The target is a globin domain-containing protein from Chloroflexota, and the sequence used here may be just one domain of it. The binding site is mostly helical and mixes nonpolar side chains with acidic ones.

Target sequence: MITITNKQKILLHYTLLHLDQEQVGKIFYDHVLVVMPHFRVHFKDLKLQQHRFVSFLIKIIHTLDEPEKLQVVLRELTQQHTHLSLKPAHFNKMGDALIVSLEEVLGDKYTPEIGDAWRALYHSIAEVMLSQV

Starting nanobody (VHH): QVQLQESGGGLVQAGGSLRLSCAASERSDRLYIMGWFRQAPGREREFLAQIDFRKNEIYYAESVKDRTTISRDNAKNTVYLEMNNLNADDTGIYFCAALIKTRRYPSLYRVYWGQGTQVTVSS

Modelled complex:
């Protein structure tokens, strides 16, 4: 299991301060829907889905120091996506989409250390979601 | 600098066919997926078909699979979309999309879109 270090938590919060939230959501879903076109039927209101994605990211990062609240947020996320029957390969592709969106939006503020922090986060999210099938 | 160039749009008679092409100005070893989407007036962009270049697998949207063919010419990094038995509901802007390795992080892929080509189906 990959854990989130205190330094990585700081980098995640730093990302939120500089993040163009609308653009991150747009780039993420553009990537996901090209890579996994079968999921497009579930995204009829794309603007709403982009907003929900960003809202969950913020919620997760703000609860990183409160493990019980974080587990509630992750259960909520899992329940909303149970019908998709997500597998490890899907999480890898979505993780890549997230990293691409961050790199593009942050530009020169993006660092490999920020990328590592976000990969650690989404690997932890993926493990929780896969274990609650 | 990645460029996707669509061609083949225009006015088509109902019951007729279209053949669109999309050429990528990129090395073939950087291409992962190429595909086609369309957007009718007042509607969201709709997936039509794609080719996964690494697996050589083709996927179609259920709504058009019985009258749609996607194909490729590897020598030109070009994909083609053929659609038969057109009707007014097929009117819209047809977009090529490609998933291409980023230059900064070669293990990652980014989506690129063409400018789109208008297809208008008349009765």
């Amino acid at each position: 299991m990959i854990t989130i270090t205190n330094k990585q938590k700081i980098l995640l919060h730093y990302t939120l301060l500089h993040l163009d939230q609308e653009q991150v959501g747009k780039i993420f879903y553009d990537h996901v829907l090209v890579v996994m076109p079968h999921f497009r039927v579930h995204f009829k209101d794309l603007k709403l889905q982009q907003h929900r994605f960003v809202s969950f990211l913020i919620k997760i990062i703000h609860t990183l120091d409160e493990p019980e609240k974080l587990q509630v947020v992750l259960r909520e996320l899992t329940q909303q996506h149970t019908h998709l029957s997500l597998k490890p390969a899907h999480f890898n592709k979505m993780g890549d989409a997230l990293i691409v969106s961050l790199e593009e939006v942050l530009g020169d503020k993006y660092t490999p250390e920020i990328g590592d922090a976000w990969r650690a986060l989404y690997h932890s999210i993926a493990e929780v979601m896969l274990s609650q099938v | 600098q990645v460029q996707l160039q669509e061609s083949g749009g225009g006015l088509v008679q109902a019951g007729g066919s279209l053949r669109l092409s999309c050429a990528a100005s990129e090395r073939s070893d950087r291409l992962y997926i190429m595909g086609w989407f369309r957007q009718a007036p007042g509607r969201e962009r709709e997936f039509l078909a794609q080719i996964d270049f690494r697996k050589n697998e083709i996927y179609y949207a259920e709504s058009v699979k019985d009258r749609t063919t996607i194909s490729r010419d590897n020598a030109k990094n070009t994909v083609y979309l053929e659609m038969n038995n057109l009707n007014a509901d097929d009117t819209g802007i047809y977009f090529c999309a490609a998933l291409i390795k980023t230059r900064r992080y070669p293990s990652l892929y980014r989506v690129y879109w063409g400018q789109g080509t208008q297809v208008t189906v008349s009765s």

All structures and binding outcomes here are computed, not measured. Residues are numbered sequentially along each chain, without an antibody numbering scheme.

At the start, the binder's framework residues F37 and F47, CDR2 residue Q50, and CDR3 residues L99 and V111 cover a target patch formed by H31, V34, V35, P37 and R40. Binder Y105, L108 and R110, also in CDR3, reach a second patch around target I99, V100, E103 and E104. Every substitution is in the binder, and each candidate is built on and compared with the best design so far.

## Candidate 1

Problem: Is L108T with R110T a predicted improvement or a regression?

Solution: A regression. Binder L108 lies against target D96, I99 and V100, while binder R110 forms salt bridges with target E103 and E104. Threonine offers neither leucine's nonpolar bulk nor arginine's charge, so either loss could matter. The candidate has no reliable docking position and is dropped.

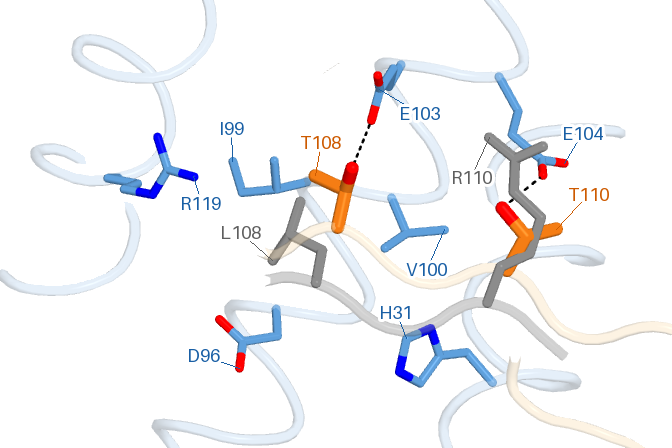
L108T and R110T, with old side chains gray, new ones orange, and target residues including I99, V100, E103 and E104 blue. These views use one predicted model apiece and draw its polar contacts as dashes; some don't hold up in repeat predictions, and the text doesn't count them.

## Candidate 2

Problem: Is predicted binding preserved with K101R?

Solution: Preserved and improved. Neither lysine nor arginine at this CDR3 position touches the target consistently, so direct contacts do not explain the gain. K101R is carried forward.

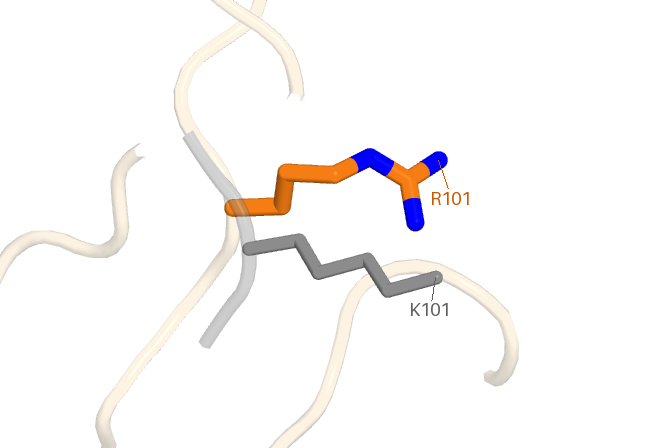
K101R, with no target residue near enough to draw.

## Candidate 3

Problem: Which tag fits the prediction for L108I: better, worse or tie?

Solution: Worse, by a wide margin. Binder L108 now rests on target I99 and E103, but the isoleucine version cannot be placed with confidence. The two side chains match in size, which suggests that branching next to the backbone spoils the fit or the loop's shape. Leucine stays.

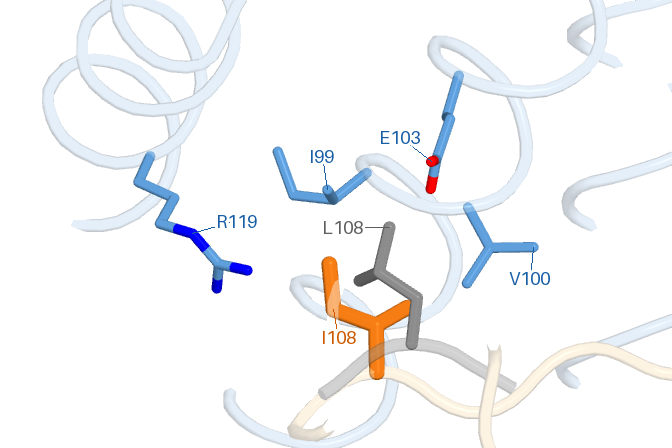
L108I beside target I99, V100, E103 and R119.

## Candidate 4

Problem: Do L99S and R110Y together improve or weaken modelled binding?

Solution: They weaken it greatly. In CDR3, L99 touches target H31, and R110 lies along target V100 and pairs with target E104. Serine gives up nonpolar surface and tyrosine gives up the charge, either of which could explain why no dependable complex emerges. Neither is kept.

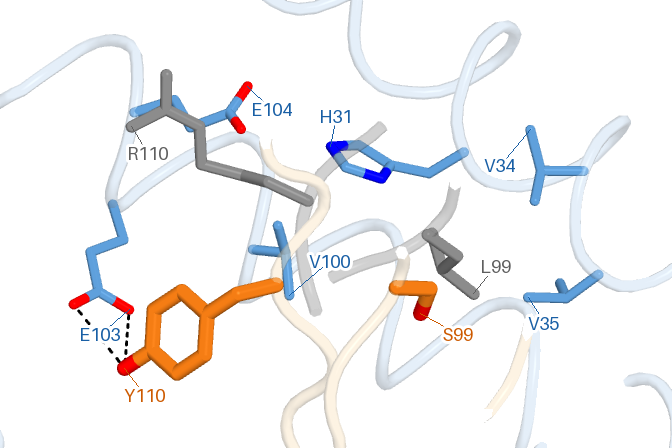
L99S and R110Y near target H31, V34, V100 and E104.

## Candidate 5

Problem: Is binding expected to survive R110L alone?

Solution: No, it is sharply reduced, and the binder's placement becomes uncertain. Leucine could in principle still cover target V100, but it cannot form a salt bridge with target E104. Arginine's charge and reach appear to matter, and it stays.

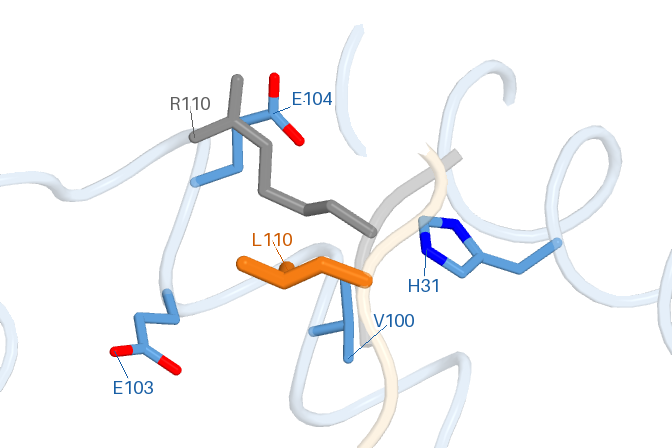
R110L beside target H31, V100, E103 and E104.

## Candidate 6

Problem: Is Y109T with R110I computed to be better, worse or a tie?

Solution: Much worse, with no trustworthy pose. Binder Y109 in CDR3 makes a backbone hydrogen bond to target H31, which threonine might disturb by reshaping the loop. However, isoleucine also removes the charge facing target E104, so the two effects cannot be separated. Both are discarded.

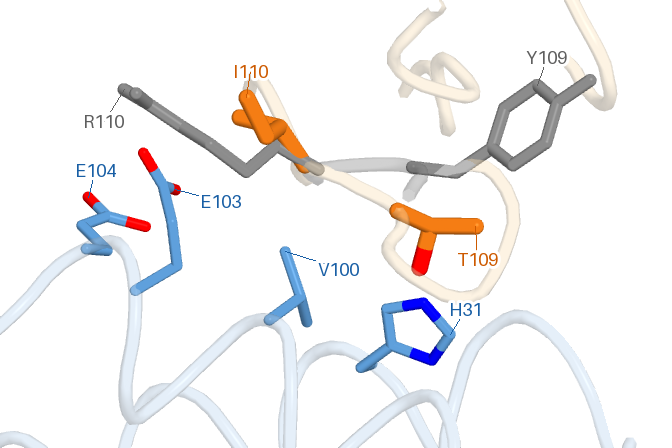
Y109T and R110I laid onto the earlier design's pose, near target H31, V100, E103 and E104.

## Candidate 7

Problem: For predicted binding, is I33P a step forward or back?

Solution: A long step back. Binder I33 in CDR1 only grazes target V34 and V35, yet the proline version finds no convincing placement. Proline restricts the backbone and lacks an amide hydrogen, so the cause may lie in the binder's own fold. It is not adopted.

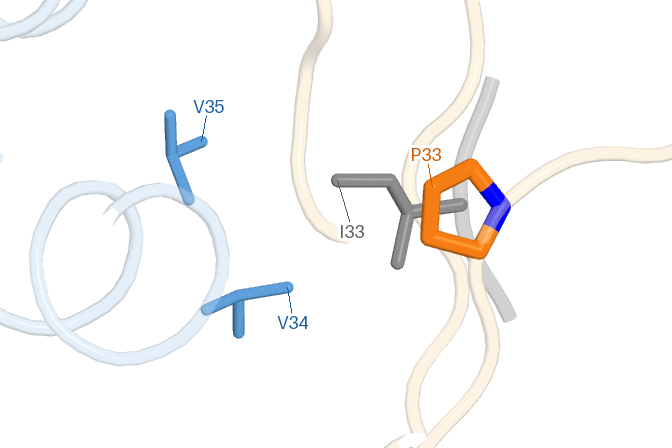
I33P beside target V34 and V35.

## Candidate 8

Problem: Does modelled binding hold up with L99V?

Solution: No, it is reduced. Binder L99 touches target H31, whereas valine meets target V34 and V35 instead. Binder L108 also leaves target E103, and binder K55 approaches the like charge of target K93. The shorter side chain seems to shift how the binder sits, and leucine is retained.

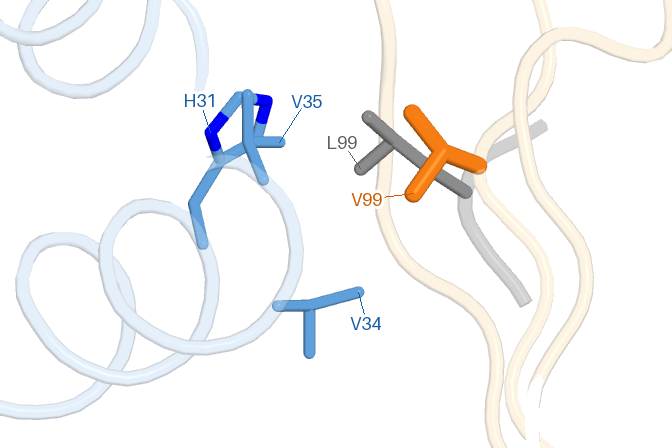
L99V beside target H31, V34 and V35.

## Candidate 9

Problem: Better, worse or tie: what is the prediction for T102D, Y105F, R110Y and V111N together?

Solution: Far worse, and the pose is unresolved. Binder T102 has no lasting contact, but Y105 meets target E103, Y110 and P112, and binder V111 meets target H31 and V34. Adding an acid and removing arginine probably suits the acidic patch poorly, as a polar asparagine may suit target V34. The whole CDR3 set is dropped.

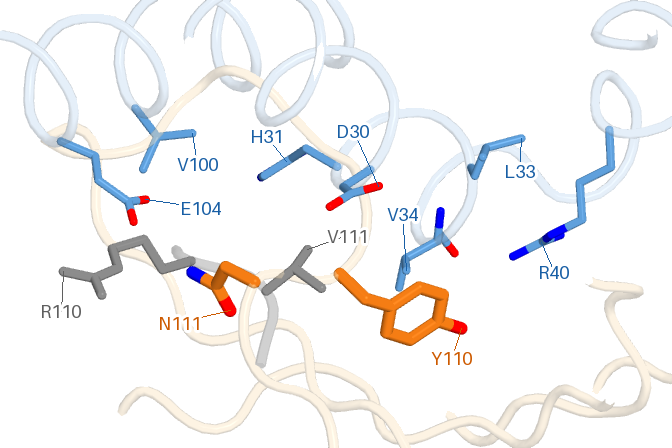
R110Y and V111N laid onto the earlier design's pose, near target H31, V34, V100 and E104.

## Candidate 10

Problem: Do I33L, L99H, Y109Q and V111L make a computed improvement or a regression?

Solution: A large regression, with no reliable complex to inspect. The three original CDR3 residues all contact target H31, while binder I33 brushes target V34 and V35. Changing shape and polarity around one patch may disrupt its fit, but no single substitution can be blamed. The best design so far is unchanged.

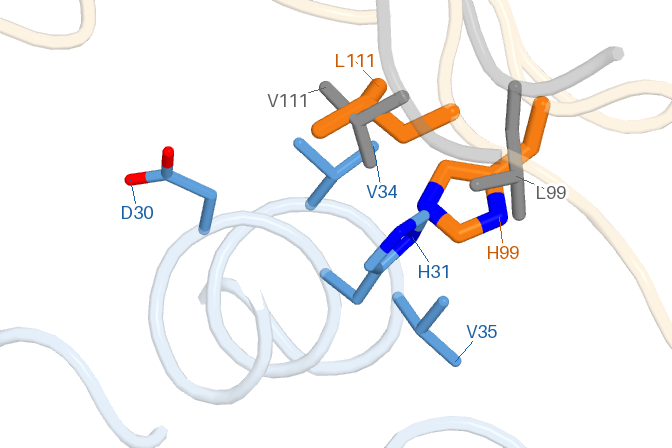
L99H and V111L near target D30, H31, V34 and V35.

## Candidate 11

Problem: Is predicted binding maintained with M34V and T102I?

Solution: Maintained and greatly improved. Binder position 34 in CDR1 makes no consistent contact before or after, and I102 in CDR3 gains only a light touch on target E103. Elsewhere, binder Q50 gains a hydrogen bond to the backbone of target V34, binder L99 reaches that same valine, and framework W113 hydrogen-bonds to target D30. Binder R104 loses its salt bridge with target D108. The benefit looks indirect, perhaps through reseated loops, and both substitutions are carried forward.

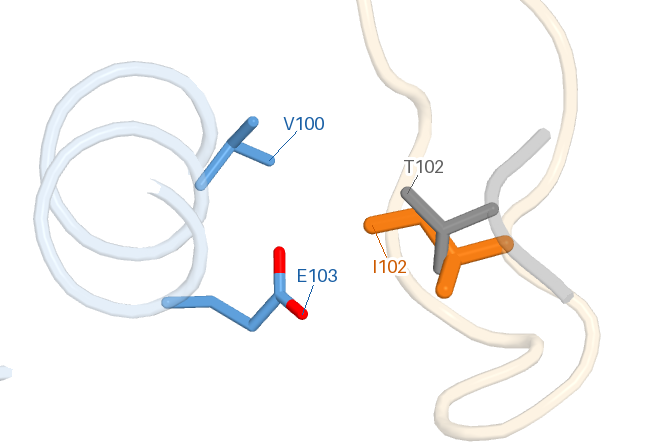
T102I beside target V100 and E103.

## Candidate 12

Problem: Should the prediction for L99V with V111S read better, worse or tie?

Solution: Worse, and greatly so. Binder L99 spans target H31, V34 and V35, of which valine keeps only V34. Binder S111 still touches target H31, but the hydrogen bonds from binder Q50 and W113 disappear. New packing elsewhere apparently fails to compensate, and the pair is dropped.

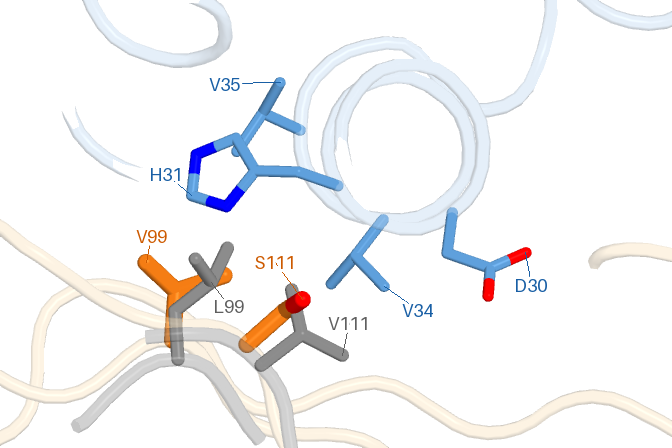
L99V and V111S near target D30, H31, V34 and V35.

## Candidate 13

Problem: Are I33L, D52N, K55E and I58T together an expected improvement or a regression?

Solution: An improvement. In CDR2, K55 sits near the like charge of target K93, and glutamate plausibly relieves that repulsion while only brushing the lysine. Binder I33 rests on target V35, whereas L33 skims target V34 and V35. Binder positions 52 and 58 remain without stable contacts. The credit cannot be divided, and all four are carried forward.

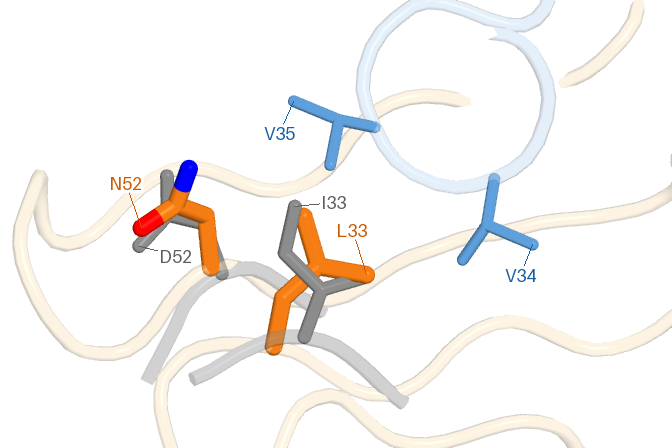
I33L and D52N, shown with target V34 and V35.

## Candidate 14

Problem: Is computed binding preserved with S28A, L31I, V34M and F53Y?

Solution: No, it falls steeply. None of these CDR1 and CDR2 positions holds a contact before or after. Still, binder A97, Y105 and L108 lose target V34, P112 and E103 respectively, although other contacts appear. Restoring methionine may undo part of the earlier gain, but the other three substitutions are also suspects. None is kept.

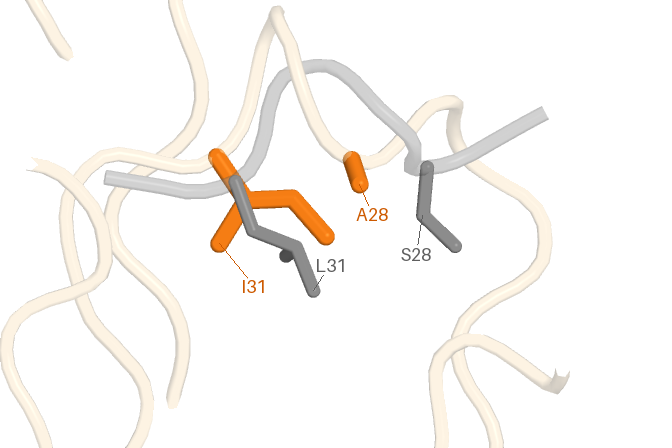
S28A and L31I, with the old binder laid onto the new pose and no target residue within drawing range.

## Candidate 15

Problem: Does Y59S with Y109I come out better, worse or tied in the prediction?

Solution: Worse. The ring of binder Y59 in CDR2 lies against target P37, a contact that the small serine loses. Binder position 109 only skims target H31 and V100 with either side chain, and binder L99 loses target H31. The missing ring is a plausible cause, though not an isolated one. Both tyrosines stay.

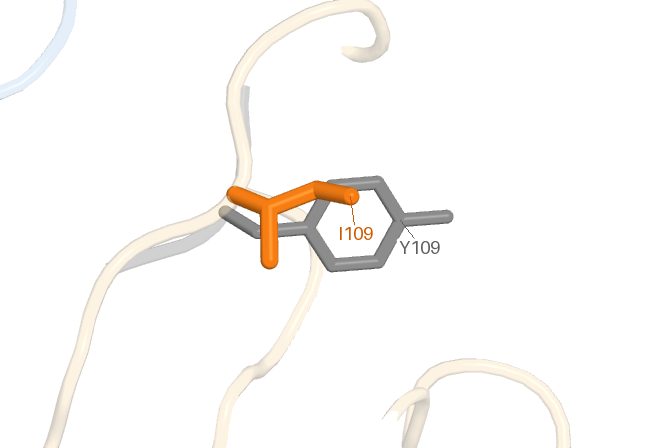
Y109I, with no target residue close enough to show.

## Candidate 16

Problem: Does Y105D raise or lower predicted binding?

Solution: It lowers it. Aspartate forms a salt bridge with target R119, and binder R104 gains one with target E103, but the tyrosine's packing against target E103, Y110 and P112 is gone. A broad aromatic surface seems worth more here than the new charge pairs, and Y105 remains.

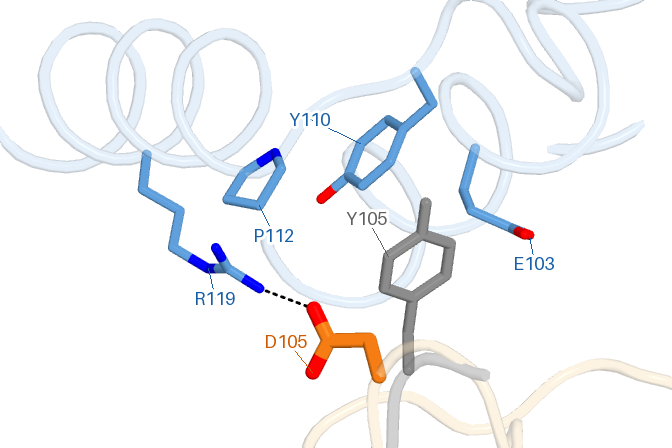
Y105D beside target E103, Y110, P112 and R119.

## Candidate 17

Problem: Does modelled binding withstand S28P, V34M, F53Y and R104K?

Solution: No, it is much reduced. The first three positions have no regular target contact in either form, and lysine loses the faint touch of binder R104 on target D108. Binder A97 and L99 both leave target V34. As in candidate 14, an indirect effect of V34M or F53Y is possible, though position 28 also changes in both. The set is discarded.

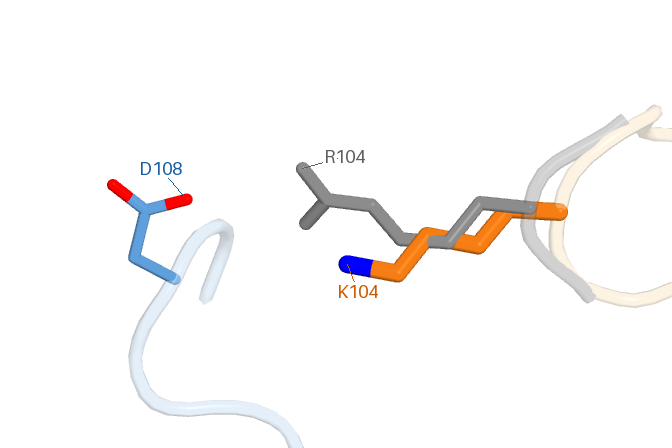
R104K beside target D108.

## Candidate 18

Problem: Which predicted tag suits Y59H with Y105K: better, worse or tie?

Solution: Far worse. Neither replacement holds a contact, so the tyrosines' packing around target P37 and P112 vanishes. Binder R103 takes over the salt bridge to target E103 from binder R110. Adding positive charge near the acidic patch does not seem to make up for two lost tyrosines, and the pair is dropped.

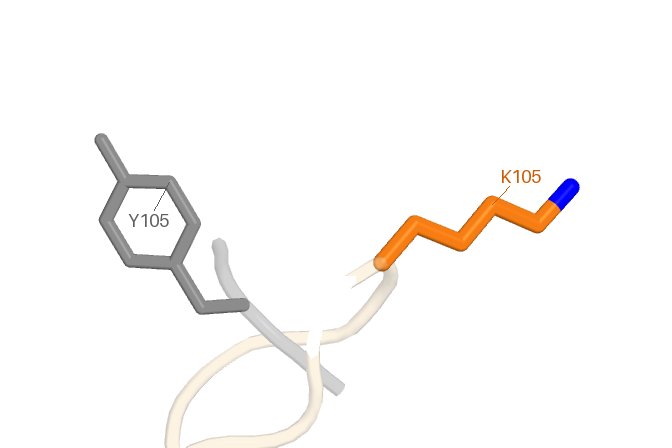
Y105K, with the old binder laid onto the new pose and no target residue near enough to draw.

## What the target wants

The best design overall is candidate 13, which carries I33L, M34V, D52N, K55E, I58T, K101R and T102I. It is predicted to bind far better than the start, and its interface is modelled with confidence.

Final sequence: QVQLQESGGGLVQAGGSLRLSCAASERSDRLYLVGWFRQAPGREREFLAQINFRENETYYAESVKDRTTISRDNAKNTVYLEMNNLNADDTGIYFCAALIRIRRYPSLYRVYWGQGTQVTVSS

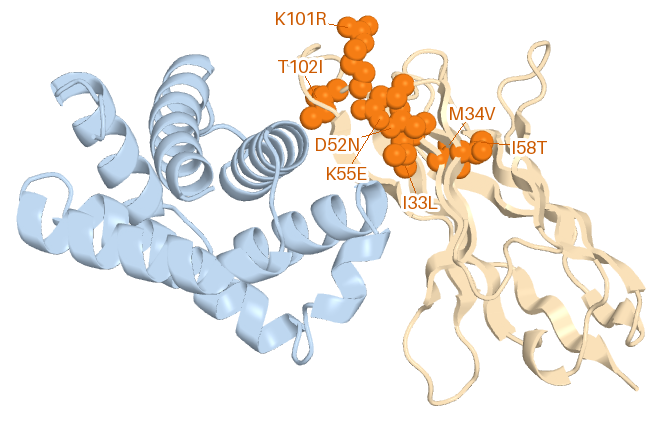
The final complex, with the target pale blue, the binder pale orange, and side chains that differ from the start as orange spheres.

Over target H31, V34, V35 and P37, the predictions favor nonpolar and aromatic cover. The binder supplies it through F37, F47, Y59, A97, L99 and V111, with leucine preferred to valine at 99. Around this patch, binder Q50 and W113 add hydrogen bonds and binder E44 pairs with target R40, though these three are untested by substitution.

At the acidic patch, the predictions favor a binder with tyrosine at 105, leucine rather than isoleucine at 108, and arginine at 110 to pair with target E103 and E104. They also favor arginine at binder 101 and, as parts of combined changes, valine at 34, isoleucine at 102 and glutamate at 55, despite little or no direct contact. They argue against proline at binder 33, shortening L99, removing the charge of R110, and trading the interface tyrosines for smaller polar or charged side chains.